# Fitting a minibinder to an archaeal HAD hydrolase

A tryptophan stands out from a helix of this target, a HAD family hydrolase from a Candidatus Bathyarchaeota archaeon. Beside it lie phenylalanines, leucines and a proline-rich loop, with charged residues around the rim. A 68-residue helical minibinder was edited against this site. All structures and binding effects described here were predicted by computation, and none was measured.

Target sequence: MKIGFDLDGVLCDTDMNFLRLLERVPPFQDDLEKMMEFEVWYFNERKPLLNPENFMSEGDEYYIITGRDNRFHGEVTEMWCRKFTPNAKGVYCVGEYPKPVEEGKAKKIVELGLDVYIDDHPVTVKKLRATLPSHVKVIQYGGRWIK

Starting binder: MSLEDFRKEVREAVSKSDSKEIQDFRLFIDRVASLILNIEDEELKKRLLKWMREAVEYIVENPEKVLQ

A model of the two together, with the target as the first chain:
């Protein structure tokens, strides 16, 4: 099988509520460059939550498809994945800030011919299930990361 | 200022609120501060600490504007 994984909230411990709060306050509010620089550092510091290979059978392949914006976070994402998910067949940042990520995710899932896609975000999962071919299994896994 | 002094200052600034959302945000800030403390690049460390302090001060002073 070909399996796709979201990154933030699934494979790494990103807290999207925290990032969403920060982007609404000074000094990040209305300062995209500061927010993006903070996020480059923050994404580099994420701890892995699981090894994708523990969910795979012999002969399966996996890919990483994340809503991160490749312009700002492509390099840090590639570096993180080289370290913690080195056997991924591809790493794709499909986001175009501030656009919703669902269209870019759906396009890449179809392009790669994925059988399964795993994402933690309930709205994203619902929209992907509604738009993807019926043979693609979209699984909601993971969640908000607060300890 | 030492990094431990910064962490103390952040905790003191937010400790006056009983809001659960502010207390959860304090927990996030404490984790982020501990990561920033380990940065070797002193210029980056100072910049990130300054930004996080500004954010915390704003949230403490304006909780109703942020936590809706």
């Amino acid at each position: 099988m070909k399996i796709g994984f979201d990154l933030d909230g699934v494979l790494c411990d990103t807290d999207m509520n925290f990032l969403r709060l920060l982007e609404r306050v000074p000094p990040f509010q209305d300062d995209l460059e500061k927010m993006m620089e903070f996020e480059v550092w923050y994404f580099n510091e994420r701890k892995p939550l699981l090894n994708p290979e523990n969910f795979m059978s012999e002969g399966d392949e996996y890919y990483i498809i994340t809503g991160r914006d490749n312009r700002f976070h492509g390099e840090v994402t590639e570096m993180w994945c080289r370290k913690f998910t080195p056997n991924a067949k591809g790493v794709y940042c499909v986001g175009e800030y501030p656009k919703p990520v669902e269209e870019g995710k759906a396009k890449k899932i179809v392009e790669l011919g994925l059988d399964v896609y795993i994402d933690d975000h309930p709205v994203t999962v619902k929209k992907l299930r509604a738009t993807l071919p019926s043979h693609v299994k979209v699984i909601q896994y993971g969640g908000r990361w607060i300890k | 200022m030492s990094l431990e002094d910064f962490r103390k200052e952040v905790r003191e600034a937010v400790s006056k609120s009983d809001s659960k959302e502010i207390q959860d945000f304090r927990l996030f800030i404490d984790r982020v501060a501990s990561l920033i403390l380990n940065i070797e690049d002193e210029e980056l460390k100072k910049r990130l600490l300054k930004w996080m302090r500004e954010a915390v001060e704003y949230i403490v002073e304006n909780p109703e504007k942020v936590l809706q």

At the start, the binder's helix 2 ran from target Phe18 to that tryptophan, Trp41, while helix 3 lay along the target's Val25–Phe28 loop and helix 4 reached its Leu21 and Arg24. A script chose the edits, and each variant was built on and compared with the incumbent, the best design so far. Edits always refer to the binder.

## Helix 3 and the proline loop

The first variant combined Phe25Trp in helix 2 with Trp51Gln in helix 3, and it ranked worse. Trp25 kept the contacts with target Phe18 and Leu21 and added Leu22. Binder Trp51 had covered target Pro27, Phe28, Lys34 and Glu37, and glutamine no longer reached Glu37. Losing a broad, flat ring may have cost more than the new contact repaid.

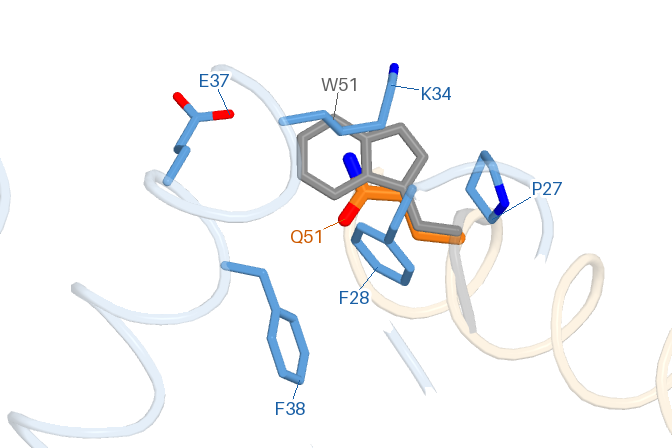
Trp51Gln beside target Pro27, Phe28, Lys34 and Glu37, with the old side chain in gray, the new one in orange and target residues in blue. Here and below, any dashes link polar atoms that lie close in one sampled model; only those that persist from model to model count as bonds in the text.

With Leu35Phe, Trp51Glu and Ile59Leu, predicted binding was far weaker. Phe35 still lay against target Trp41, and Glu51 formed a salt bridge with target Lys34 while losing Glu37. Leu59 kept target Val25 but left Leu21. The whole binder shifted, and its Val32 and Val66 lost hydrophobic contacts, which new charge pairs apparently could not replace.

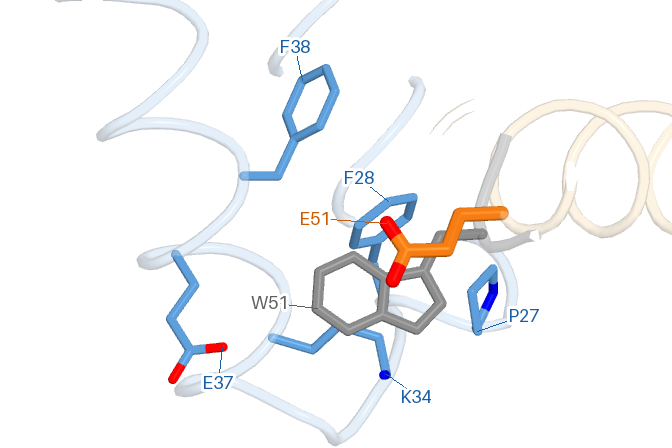
Trp51Glu with target Pro27, Phe28, Lys34 and Glu37.

Leu27Asp, Tyr58Leu and Leu67Ile together ranked far worse. No reliable binding arrangement emerged, so the new contacts are unknown. Of the original residues, only Tyr58 in helix 3 had steadily touched the target, at Val25 and Pro26. The other edits, in helices 2 and 4, could have disturbed the binder's own fold.

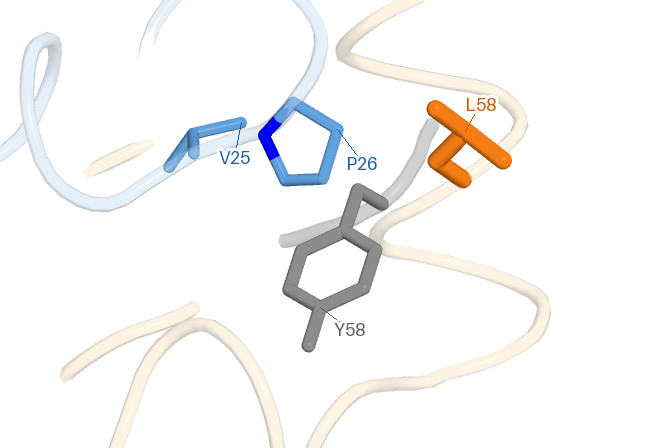
Tyr58Leu with target Val25 and Pro26.

## The rim around Asp15 and Glu37

Next came Asp24Asn, Phe28Arg and Leu44Gln, a set predicted to be advantageous. In helix 2, binder Phe28 had rested on target Asp15, Phe18 and Ile146. Arginine gave up Ile146 but formed a salt bridge with Asp15, plausibly suiting a carboxylate better than a nonpolar ring did. Asn24 made no lasting contact, though it removed a negative charge, and Gln44 in helix 3 only grazed target Glu37 and Trp41, as leucine had. All three edits were carried forward.

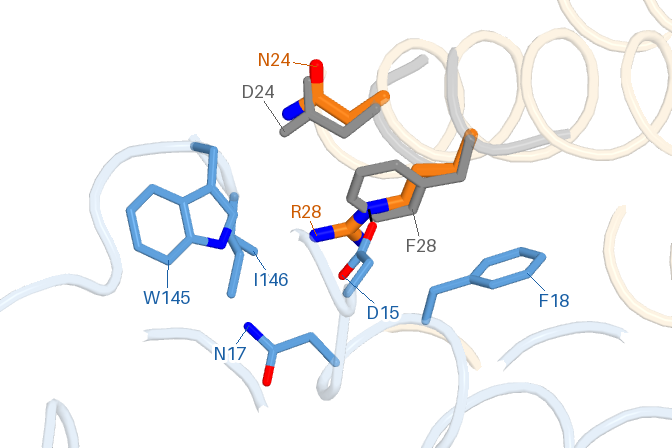
Phe28Arg and Asp24Asn near target Asp15, Phe18 and Ile146.

Phe25Trp, Trp51Tyr and Gln68Arg left predicted binding essentially unchanged, and the incumbent stayed. Trp25 touched the same target residues as phenylalanine, and Arg68, at the binder's tail, lost a faint contact with target Arg24. Tyr51 retained target Pro27, Phe28 and Lys34. Like glutamine earlier, it missed Glu37, so its aromatic face may matter more than that particular contact.

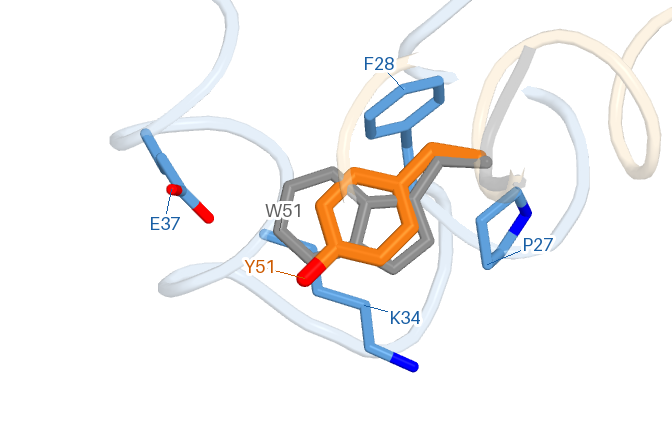
Trp51Tyr against target Pro27, Phe28, Lys34 and Glu37.

A variant carrying Arg28Gln and Ala55Leu was predicted to bind better. Gln28 replaced the salt bridge to target Asp15 with a hydrogen bond and stayed against Phe18. In helix 3, Ala55 had only brushed target Leu22 and the loop, whereas leucine settled onto Leu22, probably filling spare room. Binder Asn24 and Gln44 also gained hydrogen bonds to target Asp15 and Glu37, respectively, although some packing was lost elsewhere. This became the incumbent.

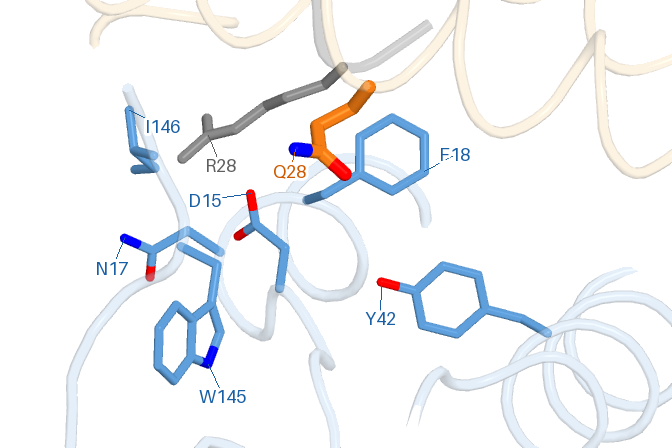
Arg28Gln near target Asp15, Phe18 and Tyr42.

## The hydrophobic strip from Phe18 to Val25

The pair Ile29Val and Tyr58Leu reduced predicted binding. Shortening residue 29 in helix 2 left it hardly touching target Phe18. Leu58 held target Val25 but lost Pro26, a ring that aromatic side chains stack against well. Binder Lys65 in helix 4 also let go of target Arg24 and Val25. Either smaller side chain could have loosened the fit.

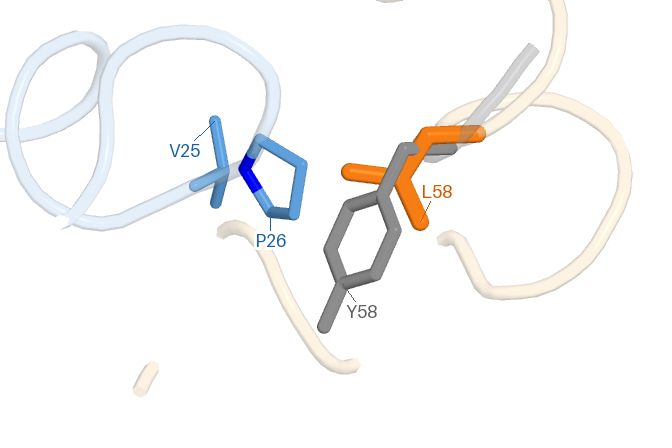
Tyr58Leu beside target Val25 and Pro26.

Phe25Arg, Glu54Leu and Lys65Ala were predicted to be very damaging. Arg25 left target Phe18 for Asn17 and placed a charge beside the nonpolar Leu21, a likely mismatch. Leu54 in helix 3 touched target Pro27 as glutamate had. Ala65 preserved a backbone hydrogen bond to target Arg24 but could not reach Val25, and the hydrogen bonds from binder Asn24 and Gln44 disappeared.

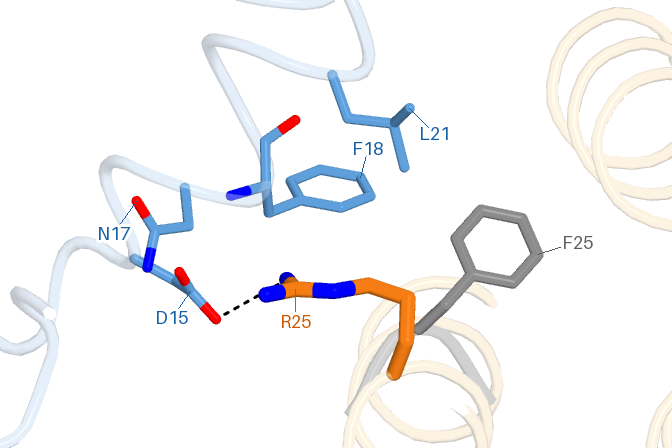
Phe25Arg among target Asn17, Phe18 and Leu21.

Combining Asn24Gly, Ile39Asn and Leu55Ile gave a variant that ranked worse. Ile55 actually touched more of the target, adding Val25, Pro27 and Phe28 to Leu22. However, Gly24 lost the hydrogen bond to target Asp15, and Asn39, in the loop after helix 2, largely withdrew from target Trp41. Those losses, perhaps with glycine's tendency to loosen helices, may have outweighed the wider packing.

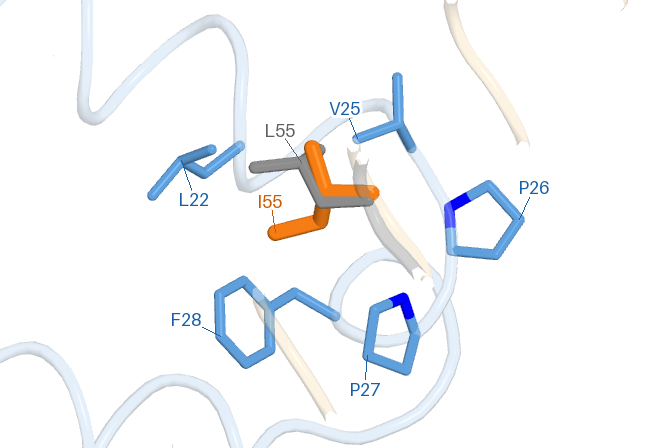
Leu55Ile with target Leu22, Val25, Pro27 and Phe28.

## Helix 2 opposite Asp15 and Phe18

Phe25Leu with Gln28Arg was predicted to be tolerated, with no real gain, so neither edit was kept. Leucine covered target Phe18 and Leu21 as phenylalanine had. Arg28 restored the salt bridge to target Asp15, while binder Asn24 lost its hydrogen bond to that residue. This near tie suggests that Ala55Leu supplied much of the earlier improvement, although it was never tried alone.

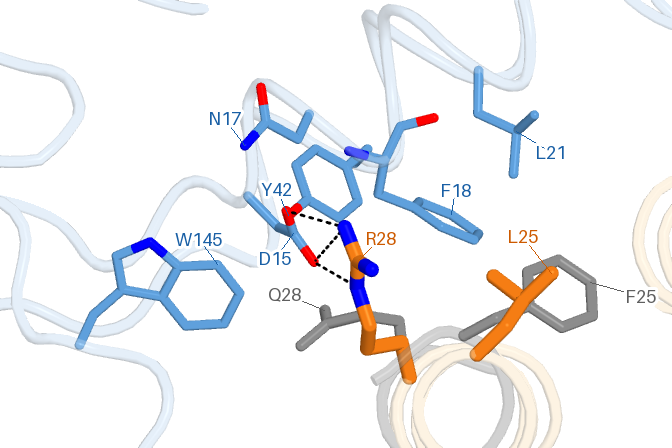
Gln28Arg and Phe25Leu facing target Asp15, Phe18 and Leu21.

Predicted binding improved with Leu27Gln, Gln28Tyr and Val66Leu. Tyr28 lay against target Asp15 and Phe18 and hydrogen-bonded to target Tyr42, so it offered both a ring for packing and a polar tip. In helix 4, Leu66 packed against target Leu21, which valine had by then only skimmed, and binder Ile59 regained Leu21 too. Gln27 stayed off the interface. The gain cannot be assigned to one edit, and all three entered the incumbent.

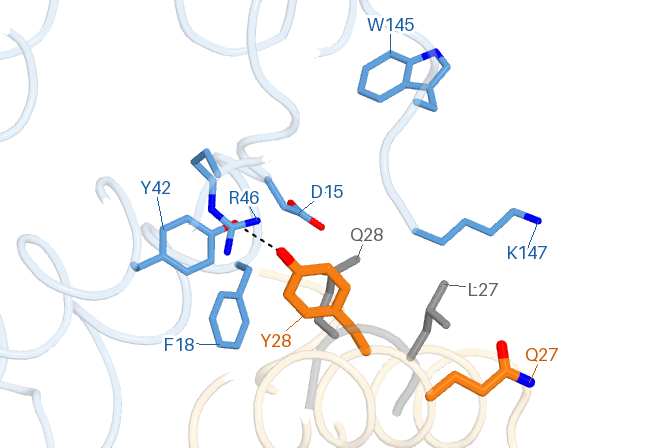
Gln28Tyr and Leu27Gln near target Asp15, Phe18 and Tyr42.

Asn24Asp, Tyr28Phe and Gln44Leu restored three starting residues, and the variant was predicted to bind worse. Binder Phe28 still touched target Tyr42 but had no hydroxyl to bond with it. Leu44 likewise lost the hydrogen bond to target Glu37, and Asp24 gave up a light touch on target Lys147. The result fits a preference for polar groups at the rim, though binder Ile29 and Val32 also slipped off target Phe18.

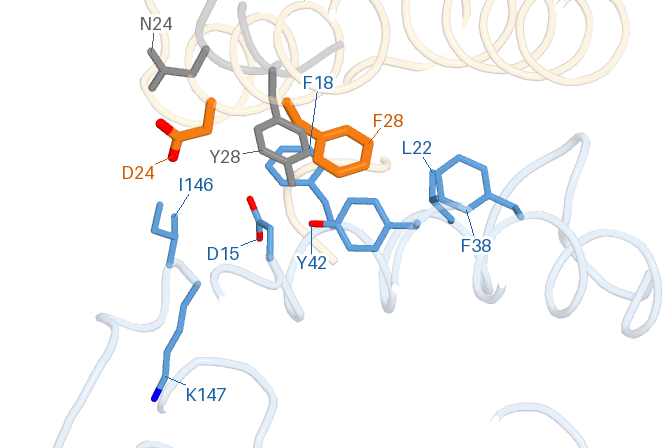
Tyr28Phe and Asn24Asp with target Asp15, Phe18, Tyr42 and Lys147.

For Phe25Tyr with Leu66Glu, predicted binding was much weaker. Binder Phe25 had been touching only target Leu21, and tyrosine added Asn17, Phe18 and a hydrogen bond to the Phe18 backbone. Glu66, however, abandoned target Leu21, as did binder Ile59. Putting a carboxylate in place of leucine at this hydrophobic patch is the likelier cause, though the edits were not separated.

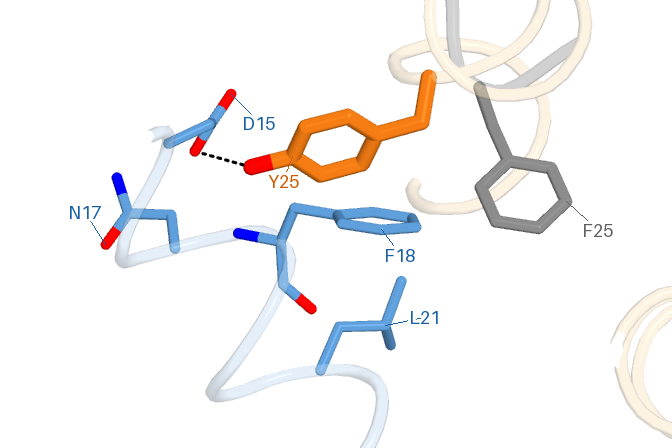
Phe25Tyr beside target Asn17, Phe18 and Leu21.

## From Glu37 and Trp41 back to the loop

Gln44Glu, Leu48Val and Lys65Glu ranked far below the incumbent. Glu65 kept lysine's contacts and gained a salt bridge with target Arg24. In helix 3, though, Glu44 lost the hydrogen bond to target Glu37, which it would be expected to repel. The shorter Val48 held target Phe38 and Trp41 but also lost Glu37, and binder Trp51 came off target Pro27. These changes probably outweighed the new charge pairing.

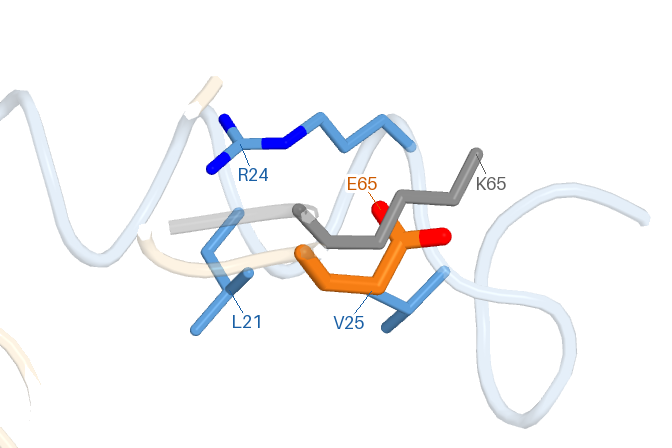
Lys65Glu with target Leu21, Arg24 and Val25.

Another variant brought together Phe25Met, Leu35Arg and Arg47His, and predicted binding was greatly reduced. Met25 spread from target Leu21 onto Asn17, Phe18 and Ile146, while Arg35 in helix 2 stayed on target Trp41 and paired with Glu45. In helix 3, the shorter, mostly neutral His47 lost arginine's salt bridge to target Glu37. Binder Gln44 and Leu48 lost that glutamate too, suggesting that this cluster mattered more than the added contacts.

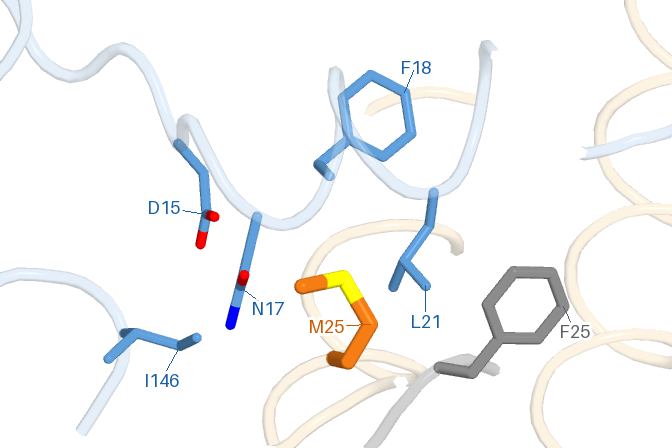
Phe25Met among target Asn17, Phe18, Leu21 and Ile146.

The variant with Ile36Val and Tyr58Glu ranked worse. Val36 in helix 2 still touched target Trp41, and Glu58 still touched target Val25 and Pro26, so the contacts alone say little about why. A smaller side chain on the tryptophan and a charged one on the nonpolar loop may each have made poorer use of the same partners.

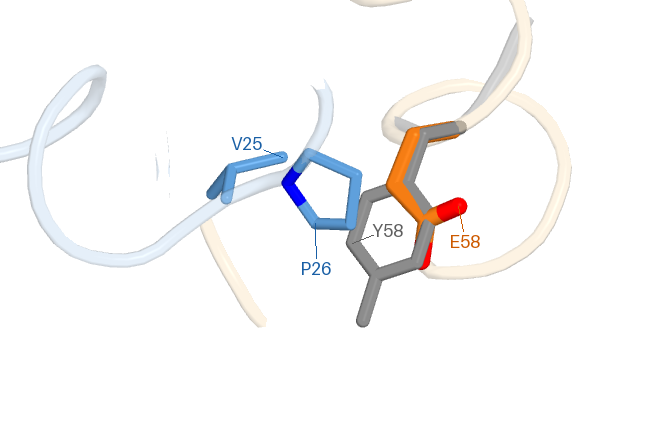
Tyr58Glu against target Val25 and Pro26.

Tyr28Trp, Gln44Leu and Leu48Arg were predicted to be damaging in combination. Trp28 traded the hydrogen bond with target Tyr42 for one with Asp15 and extended to Asn17 and Leu21. Leu44 made no stable contact, and Arg48 kept target Trp41 while losing Glu37 and Phe38. Arginine probably fitted poorly among these aromatic rings, and the accompanying edits leave the value of Trp28 uncertain.

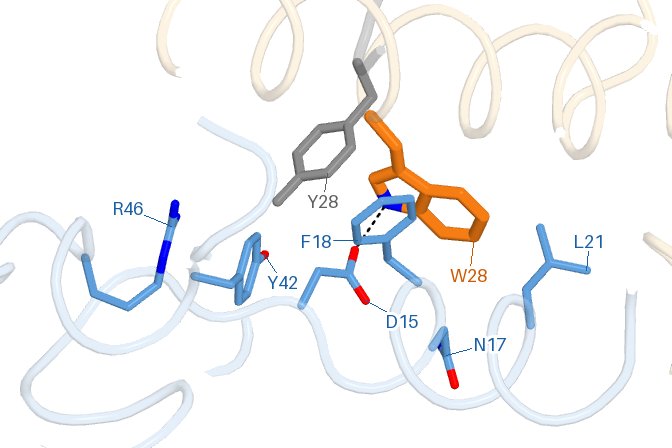
Tyr28Trp near target Asp15, Asn17, Phe18, Leu21 and Tyr42.

With Asn24Gln, Gln44Lys and Leu55Gln, the design was predicted to bind far worse. It could not be placed on the target with confidence, so any explanation is tentative. Asn24 had only brushed target Lys147, and Gln44 had bonded to target Glu37, which lysine might in principle complement. Leu55 had rested on target Leu22, making a polar amide there a plausible source of trouble.

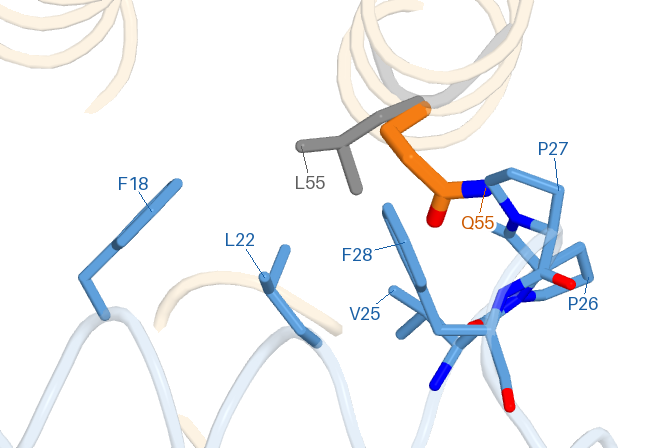
Leu55Gln, overlaid on the earlier design's pose, with target Leu22, Val25, Pro27 and Phe28.

## The whole interface

The best design was the incumbent established by Leu27Gln, Gln28Tyr and Val66Leu. Relative to the start, it carried Asp24Asn, Leu27Gln, Phe28Tyr, Leu44Gln, Ala55Leu and Val66Leu. It ranked far better than the starting binder, and its interface was predicted with confidence.

Final binder: MSLEDFRKEVREAVSKSDSKEIQNFRQYIDRVASLILNIEDEEQKKRLLKWMRELVEYIVENPEKLLQ

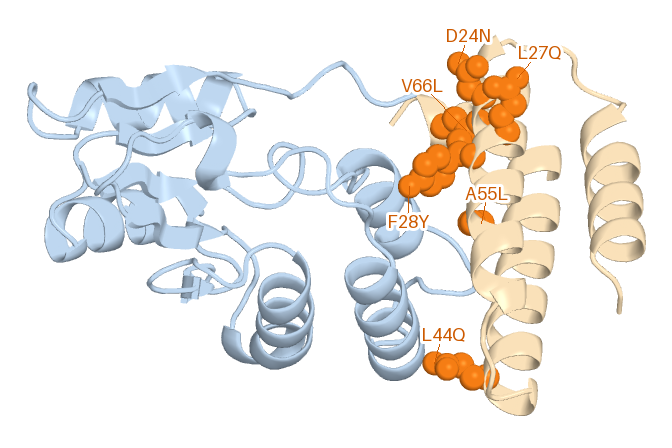
The final complex, with the target in pale blue, the binder in pale orange and side chains that differ from the start as orange spheres.

Because edits always came in groups, the preference at any single position remains an inference. The predictions favor a hydrophobic center, with binder Ile29, Val32, Leu35, Ile36, Ile39, Leu48 and Met52 covering target Phe18, Phe38 and Trp41. They also favor leucine at binder position 55 for target Leu22, and binder Phe25, Ile59 and Leu66 around target Leu21. Leucine and tryptophan appeared acceptable at position 25. Along the proline loop, aromatic rings fared best: tryptophan or perhaps tyrosine at binder position 51, and tyrosine at 58.

At the rim, the predictions favor well-placed polar partners: binder Tyr28 bonding to target Tyr42, Gln44 and Arg47 engaging target Glu37, and Lys65 lying along target Val25 with its backbone bonded to Arg24. They weigh against charges at binder positions 25, 48, 51, 58 and 66, a polar side chain at 55, and smaller side chains in the hydrophobic center. They also discourage gaining a salt bridge at the expense of that packing or of the hold on target Glu37.